The target is the toxin CcdB from Azospirillaceae. The site is a largely hydrophobic surface of strands and loops, bordered by charged side chains and histidines. The binder is a nanobody of 117 residues.

Target sequence: MRHLDVCINPDAAGSPDHPVPYLLVVQGDHVEVATSRVVIPLARLHPGSPVARELTPVVEVAGERLVVMSPLIAGIPVRDIGPAVASLTERHSEIRRAIDVLTGDF

Starting nanobody: QLQLVESGGGLVQAGGSMRLSCAASGSISIGMEGWHRQAPGKQRELVAAILDGETFYDDSVKGRFTISRDNTKNTVYLQMNSLKVEDTAVYYCARFAVESRRFRSYWGQGTQVTVSS

Structure prediction before any mutation:
């Protein structure tokens, strides 16, 4: 799995109404940690206000609009991350901006 | 294990208001808390959610429903105004959080909301 891969959330498998169908890999490809990845959950939601858009941007995966839930960023074991089914490389600057808002300005 | 208990449901006339409560036993760690509903013969759908003070709503309830959290009581509320018959459903509170390095979801037992015309 690579940077900005959209991976299946195993806890959502077989449940089309699960609020978090995917995990977005945000760990850089140059970071060689074998056992875990830093991910952000993608949720079936709509932002309640415009101010949340930079921290929690909306993306599209397989025709479905999802919110990048940046405050739930976490390192989780690779075995708890499903296979990659899409990539958000074309949305790189929005994802980078969300992480910058979360962690400060670099 | 985290337990969620809903309360506040019942019968209300269309145009009326109702407040649901969801009390949680457990940690105040960062997590997404929300309300889902399941009408007869339909799949469960997300109604509203709150994460670290930011709120999210389904389009069918936006402007009518308000989700809020009281951190001192570890309780999440759903204020439902201008209720419609199509809002009739079992309402479940839920929490999605990272626990033990895994994204986990917890569900309450549900509370019935019935809106009569």
């Amino acid at each position: 799995m690579r940077h900005l891969d959209v991976c299946i959330n195993p806890d959502a498998a077989g449940s089309p109404d699960h609020p978090v169908p995917y995990l977005l890999v945000v760990q850089g490809d140059h970071v060689e940690v074998a056992t875990s990845r830093v991910v952000i959950p993608l949720a079936r939601l709509h932002p309640g206000s415009p101010v949340a858009r930079e921290l929690t941007p909306v993306v599209e995966v397989a025709g479905e609009r999802l919110v990048v839930m940046s405050p739930l960023i976490a390192g989780i074991p690779v075995r708890d991350i499903g296979p990659a089914v899409a990539s958000l490389t074309e949305r790189h600057s929005e994802i980078r901006r969300a992480i910058d808002v979360l962690t400060g300005d670099f | 294990q985290l337990q969620l208990v809903e309360s506040g449901g019942g019968l209300v006339q269309a145009g009326g208001s109702m407040r649901l409560s969801c009390a949680a036993s457990g940690s105040i760690s960062i997590g997404m808390e929300g309300w889902h509903r399941q009408a007869p013969g339909k799949q469960r759908e997300l109604v509203a959610a709150i994460l670290d003070g930011e709120t999210f709503y389904d389009d069918s309830v936006k402007g009518r429903f308000t989700i809020s959290r009281d951190n001192t009581k570890n309780t999440v509320y759903l204020q439902m105004n201008s209720l419609k018959v199509e809002d009739t459903a079992v309402y479940y509170c839920a929490r999605f959080a990272v626990e033990s390095r895994r994204f986990r979801s917890y569900w309450g037992q549900g509370t019935q909301v019935t809106v009569s015309s």

Every structure and binding effect described here is computed, and none has been measured. Residues are numbered sequentially along each chain, not by an antibody scheme.

At the start, the binder's CDR2 sets F56 against target L45, H46, P47 and M69, and L51 against target M69, P71 and L72. The backbone of binder T55 and Y57 hydrogen-bonds to that of target G48 and H46, respectively. In CDR3, F96 and F103 cover the surface around target P41, while R102 forms a salt bridge with target D11. Each design edits the best binder so far, called the reference, and is compared with it.

## Design 1: G31V

G31, in CDR1, only grazes target L72. The bottom line on G31V is poorer predicted binding. The model cannot place this variant reliably, so there are no new contacts to interpret. A branched side chain may suit this loop poorly.

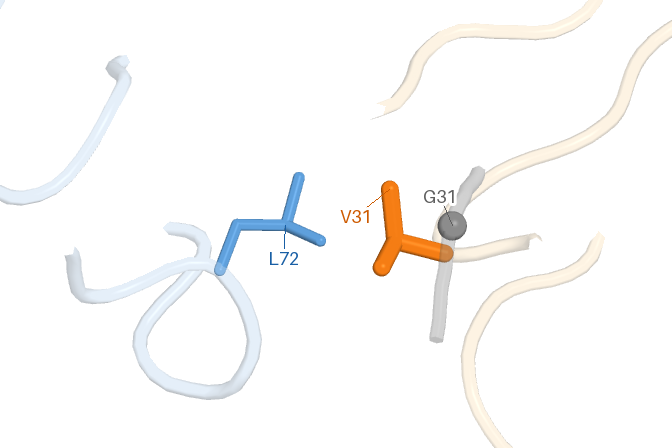
G31V beside target L72, with the old side chain in gray, the new one in orange and target residues in blue. Here and below, any dashes link polar atoms that lie close in one sampled model; the text counts only contacts that most of the models share.

## Design 2: M32R+F56M

M32, in CDR1, rests on target M69, which binder F56 also touches along with target L45, H46 and P47. The M32R+F56M variant is predicted to be a far weaker binder than the reference. No trustworthy bound arrangement emerges. Either a charge near hydrophobic surface or the loss of an aromatic ring could be responsible.

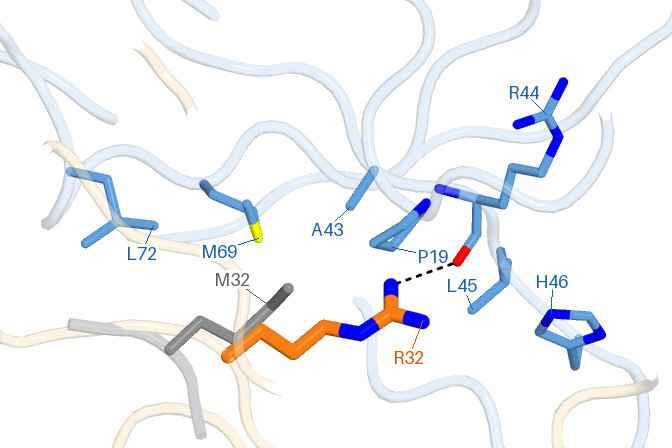
M32R among target residues including L45, M69 and L72.

## Design 3: G31S

Serine replaces G31, at the fringe of target L72. The G31S edit increases predicted affinity, and this design becomes the reference. Serine still only brushes L72, although binder F56 gains contact with target V67, and binder Y57 with target G48. The local contact does not explain the gain; perhaps serine steadies the loop without valine's bulk.

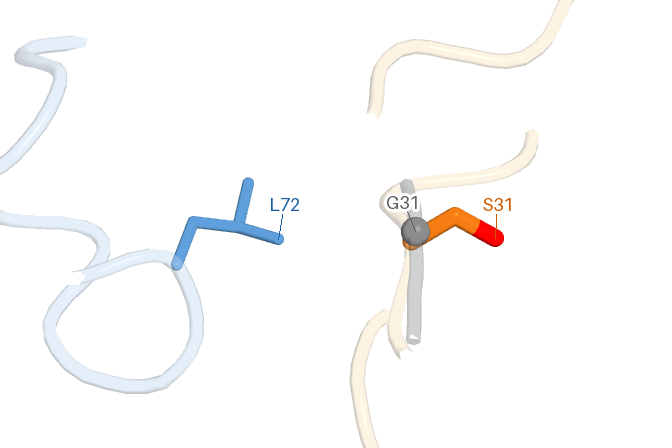
G31S beside target L72.

## Design 4: F56W

F56 now lies against target L45, H46, P47 and V67. For F56W, the bottom line is improved predicted binding, and the edit is kept.

Tryptophan spans target L45, R53, T56, V67 and M69. Binder R44 gains a salt bridge to target D17, and binder S105 a hydrogen bond to target H18. The backbone bonds to target G48 and H46 disappear, as does binder H36's contact with target P19. The larger ring probably covers this patch well enough to repay that rearrangement.

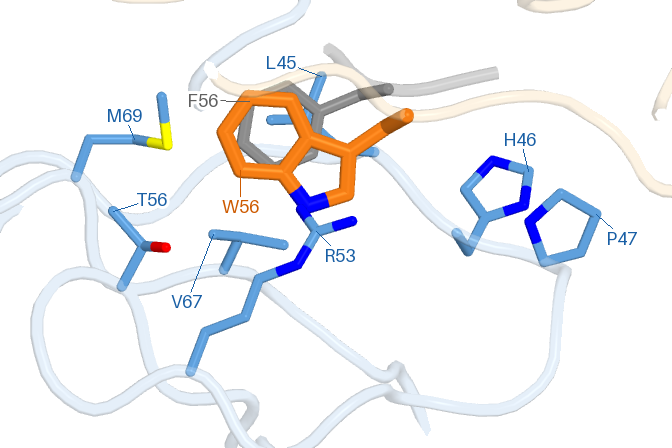
F56W with target residues including L45, R53, T56, V67 and M69.

## Design 5: M32L+S105T

M32 touches target A43, L45 and M69, while S105, in CDR3, hydrogen-bonds to target H18. The M32L+S105T variant is a stronger binder than the reference in the prediction, and both edits carry forward.

Leucine rests on target L45. Threonine keeps the hydrogen bond and adds contact with target P19, plausibly through its extra methyl group. Binder L46 also meets target H46. Either edit could supply the gain.

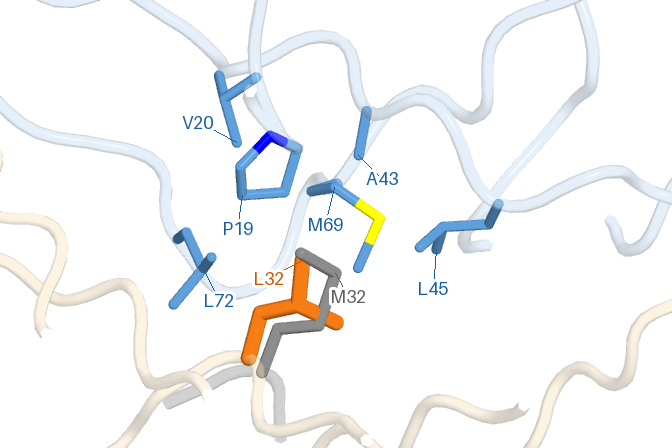
M32L with target residues including A43, L45 and M69.

## Design 6: S31Y+R102Y

S31 skims target L72. R102 now forms a salt bridge with target D80, close to the like charge of target R79. Together, S31Y+R102Y sharply decrease predicted affinity.

Neither tyrosine finds much to hold: Y31 brushes target L72, and Y102 brushes target I76 and D80. Losing the salt bridge may outweigh any relief from repulsion, though bulk at position 31 could also hurt.

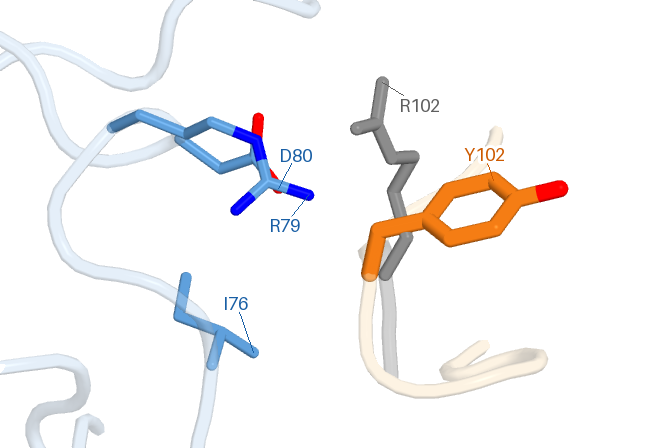
R102Y with target I76, R79 and D80.

## Design 7: D52L

D52, in CDR2, makes no lasting contact with the target. The upshot of D52L is essentially unaffected predicted binding, so the reference stays. Leucine reaches target P71, and binder T55 gains a backbone hydrogen bond to target R53. Extra contacts do not necessarily bring a net benefit.

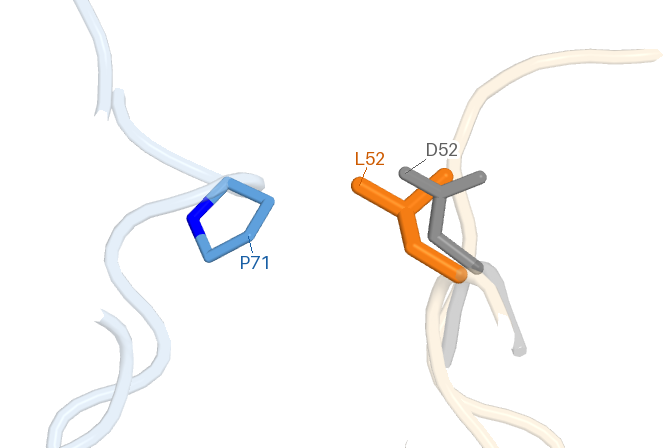
D52L beside target P71.

## Design 8: W56F+F103L

W56 covers target L45, T56, V67 and M69, and F103 covers target L23, V39, P41, A74 and I76. The W56F+F103L variant is modelled as a weaker binder than the reference.

F56 touches target L45, H46 and V67, while L103 retains only target L23 and I76. Binder L46 and D58 also let go of target H46. Undoing the earlier tryptophan edit probably contributes, and leucine's shorter reach may add to the cost.

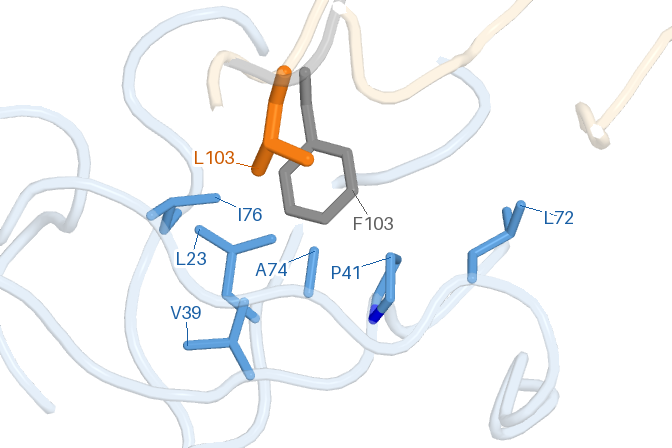
F103L with target residues including L23, V39, P41, A74 and I76.

## Design 9: W56S+F103I

The same aromatic residues are edited, W56 on the target's L45 patch and F103 on its P41 patch. The bottom line on W56S+F103I is much poorer predicted binding.

Serine touches target L45 and hydrogen-bonds to the backbone of target H46, while isoleucine reaches only target L23 and I76. Binder L32 and L46 lose target L45, and binder L51 loses target P71. New hydrogen bonding apparently cannot replace so much hydrophobic packing.

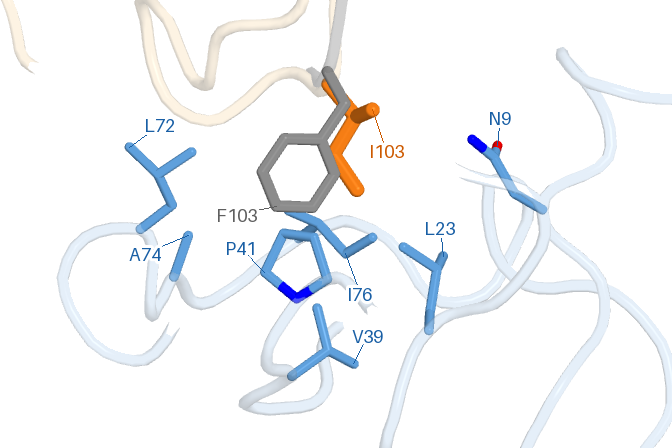
F103I with target residues including L23, V39, P41, A74 and I76.

## Design 10: I30K+W56M

I30, in CDR1, rests on target P71 and L72, and W56 on target L45, T56, V67 and M69. The I30K+W56M pair decreases computed affinity.

Lysine keeps only target L72, and methionine only target L45. Neighbouring binder residues lose contacts with target L45 and H46. Both replacements are flexible and seem to cover the surface less well, but their costs cannot be separated.

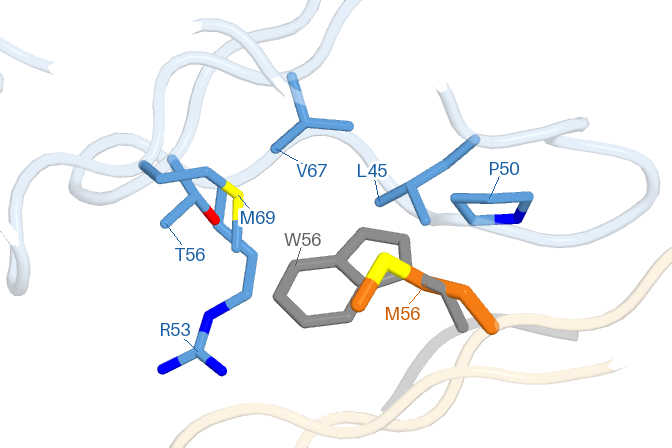
W56M with target residues including L45, T56, V67 and M69.

## Design 11: D58Y+R101V

D58, in CDR2, hydrogen-bonds to target H46, while R101, in CDR3, lightly touches target S36, G75, I76 and P77. The D58Y+R101V variant is expected to bind more weakly than the reference.

Tyrosine leans on target H46 without the hydrogen bond, and valine grazes target I76, P77 and D80. The lost bond is one plausible cause, and a branched residue constraining CDR3 is another.

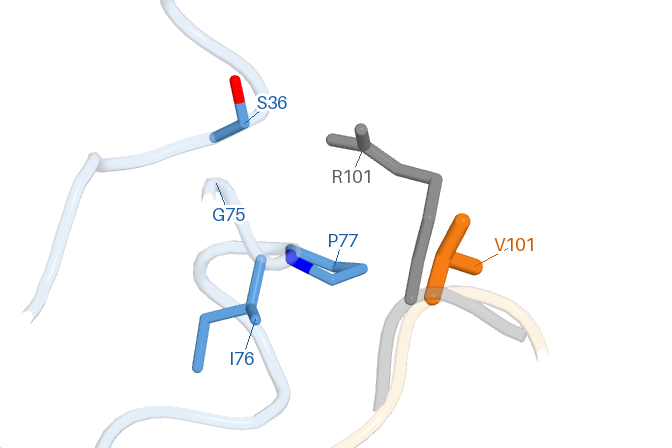
R101V with target S36, G75, I76 and P77.

## Design 12: A97L+R101G

A97, in CDR3, has no persistent target contact, and R101 skims target S36, G75, I76 and P77. Within the binder, A97L+R101G increases predicted affinity, giving a new reference.

Leucine makes no steady contact either, and glycine only brushes target G75, I76 and P77, so the contacts leave the gain unexplained. Glycine might ease a turn, or leucine might support the loop internally.

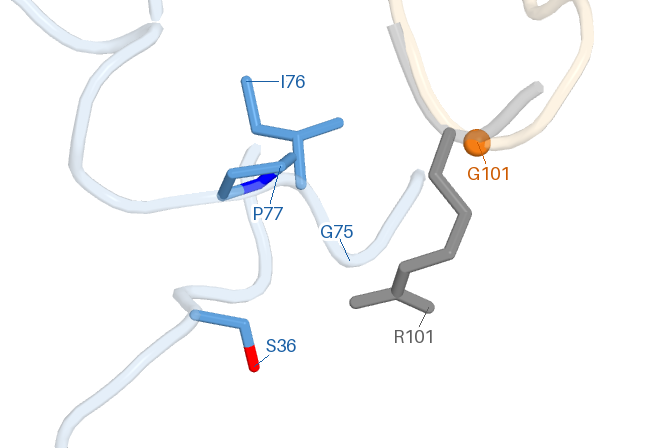
R101G with target S36, G75, I76 and P77.

## Design 13: V98L

V98, in CDR3, is now in only glancing contact with target A74. The net result of V98L is about the same predicted binding, and valine stays. Leucine settles against A74 and binder R102 against target D80, but binder F103 loses target V39. These shifts may cancel.

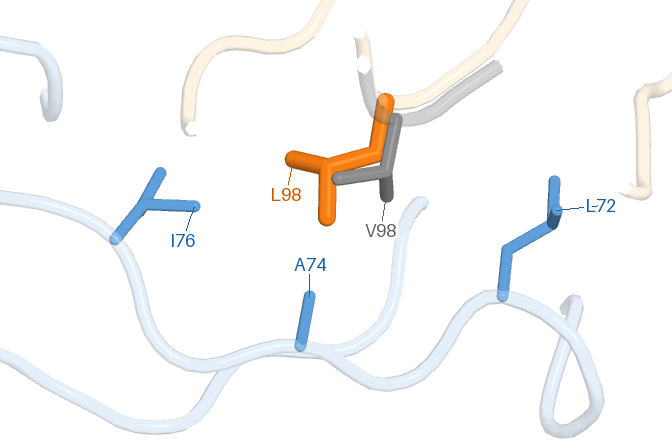
V98L with target L72, A74 and I76.

## Design 14: I30F

I30 sits against target P71 and L72. The I30F variant is hardly different from the reference in predicted binding and is not adopted. Phenylalanine touches the same residues, suggesting that this position accepts a larger hydrophobic side chain without rewarding it.

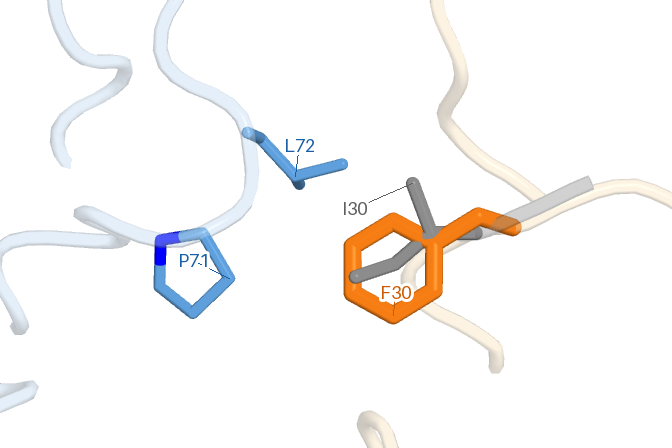
I30F with target P71 and L72.

## Design 15: F96V

F96 lies against target V20, P41 and L72. The F96V edit decreases predicted affinity. Valine touches target P19 and V20 but no longer reaches P41 or L72. Binder D58 loses its hydrogen bond to target H46, while binder T105 gains a backbone one to target D11. As a single edit, this gives fairly direct evidence that the ring's reach matters.

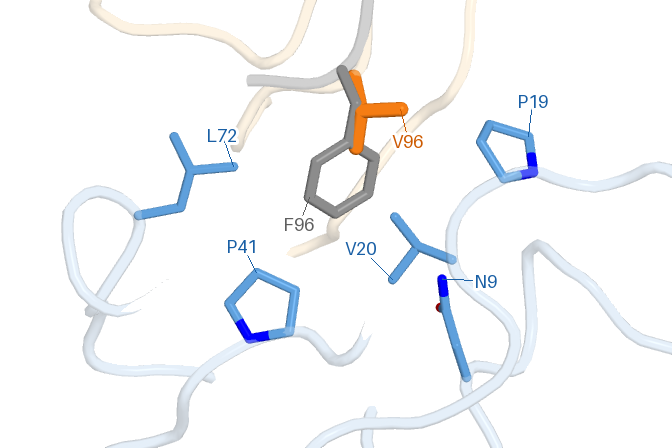
F96V with target residues including P19, V20, P41 and L72.

## Design 16: I30L+E33D

I30 contacts target P71 and L72, while its CDR1 neighbour E33 has no stable target partner. The bottom line on I30L+E33D is improved predicted binding, and both edits enter the reference.

Leucine touches the same target residues, aspartate finds no steady partner, and binder W56 loses target T56. None of this explains the gain, which might reflect a subtler fit or loop shape from either edit.

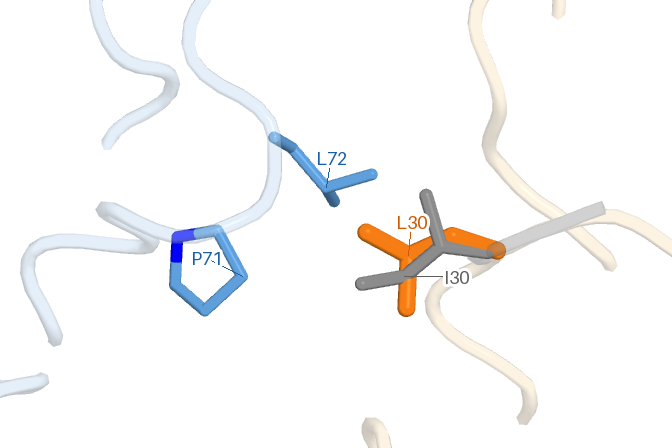
I30L with target P71 and L72.

## Design 17: S31Y+R102H

S31 grazes target L72, and R102 pairs with target D80 near target R79. The S31Y+R102H variant is predicted to be a weaker binder than the reference.

Tyrosine has no lasting target contact. Histidine rests on target P77 and hydrogen-bonds to target D80, while binder H36 and V98 gain contacts with target D17 and A74, respectively. As in design 6, the cost could come from the missing salt bridge, the bulk at position 31, or both.

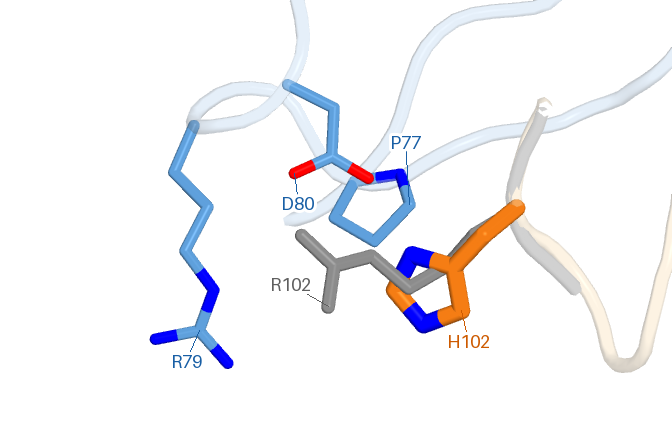
R102H with target P77, R79 and D80.

## Design 18: F96V+R102H

F96 spans target V20, P41 and L72, and R102 holds its salt bridge to target D80. Combined, F96V+R102H lowers computed affinity, so the reference stands.

Valine again reaches only target P19 and V20, and histidine lies against target D80 without a salt bridge. F96V was unfavorable alone and could account for this result, leaving histidine's own effect uncertain.

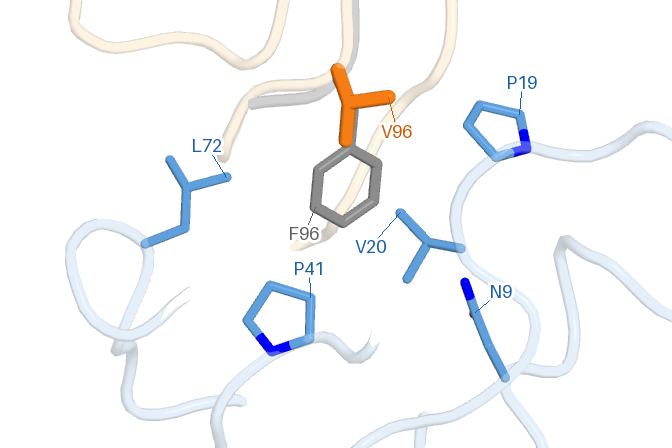
F96V with target N9, P19, V20, P41 and L72.

## The overall best and what CcdB favors

Design 16 is the best overall, carrying I30L+G31S+M32L+E33D+F56W+A97L+R101G+S105T. It is predicted to bind far better than the starting nanobody, and its interface is modelled with confidence.

Final sequence: QLQLVESGGGLVQAGGSMRLSCAASGSISLSLDGWHRQAPGKQRELVAAILDGETWYDDSVKGRFTISRDNTKNTVYLQMNSLKVEDTAVYYCARFLVESGRFRTYWGQGTQVTVSS

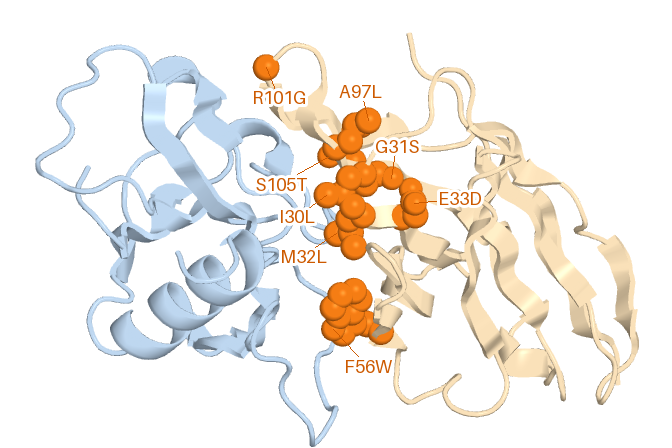
The whole final complex, with the target in pale blue, the binder in pale orange and side chains that differ from the start as orange spheres.

The predictions favor large aromatic side chains at the core of the interface. Binder W56 covers target L45, V67 and M69; binder F96 covers target V20, P41 and L72; and binder F103 covers target L23, V39, P41, A74 and I76. Single edits support W56 and F96, whereas the case for F103 rests on its contacts and on paired edits. Around these rings, binder leucines 30, 32, 46 and 51 extend the packing over target L45, M69, P71 and L72.

At the rim, the favored design offers complementary polar groups. Binder R44, E54 and R102 form salt bridges with target D17, R53 and D80, respectively, and binder T105 hydrogen-bonds to target H18. Serine is the preferred residue among those tried at binder position 31. The edits at 32 and 105, at 97 and 101, and at 30 and 33 are supported only as pairs.

The predictions argue against shrinking the core aromatics or putting valine at position 31. Less certainly, because the edits came together, they disfavor positive charge at 30 or 32, tyrosine at 31, and giving up the polar bonds of binder D58 and R102. Added hydrophobic bulk at 30, 52 or 98 brings no clear predicted benefit, so the priority is to keep the target's central hydrophobic surface covered and its polar rim matched.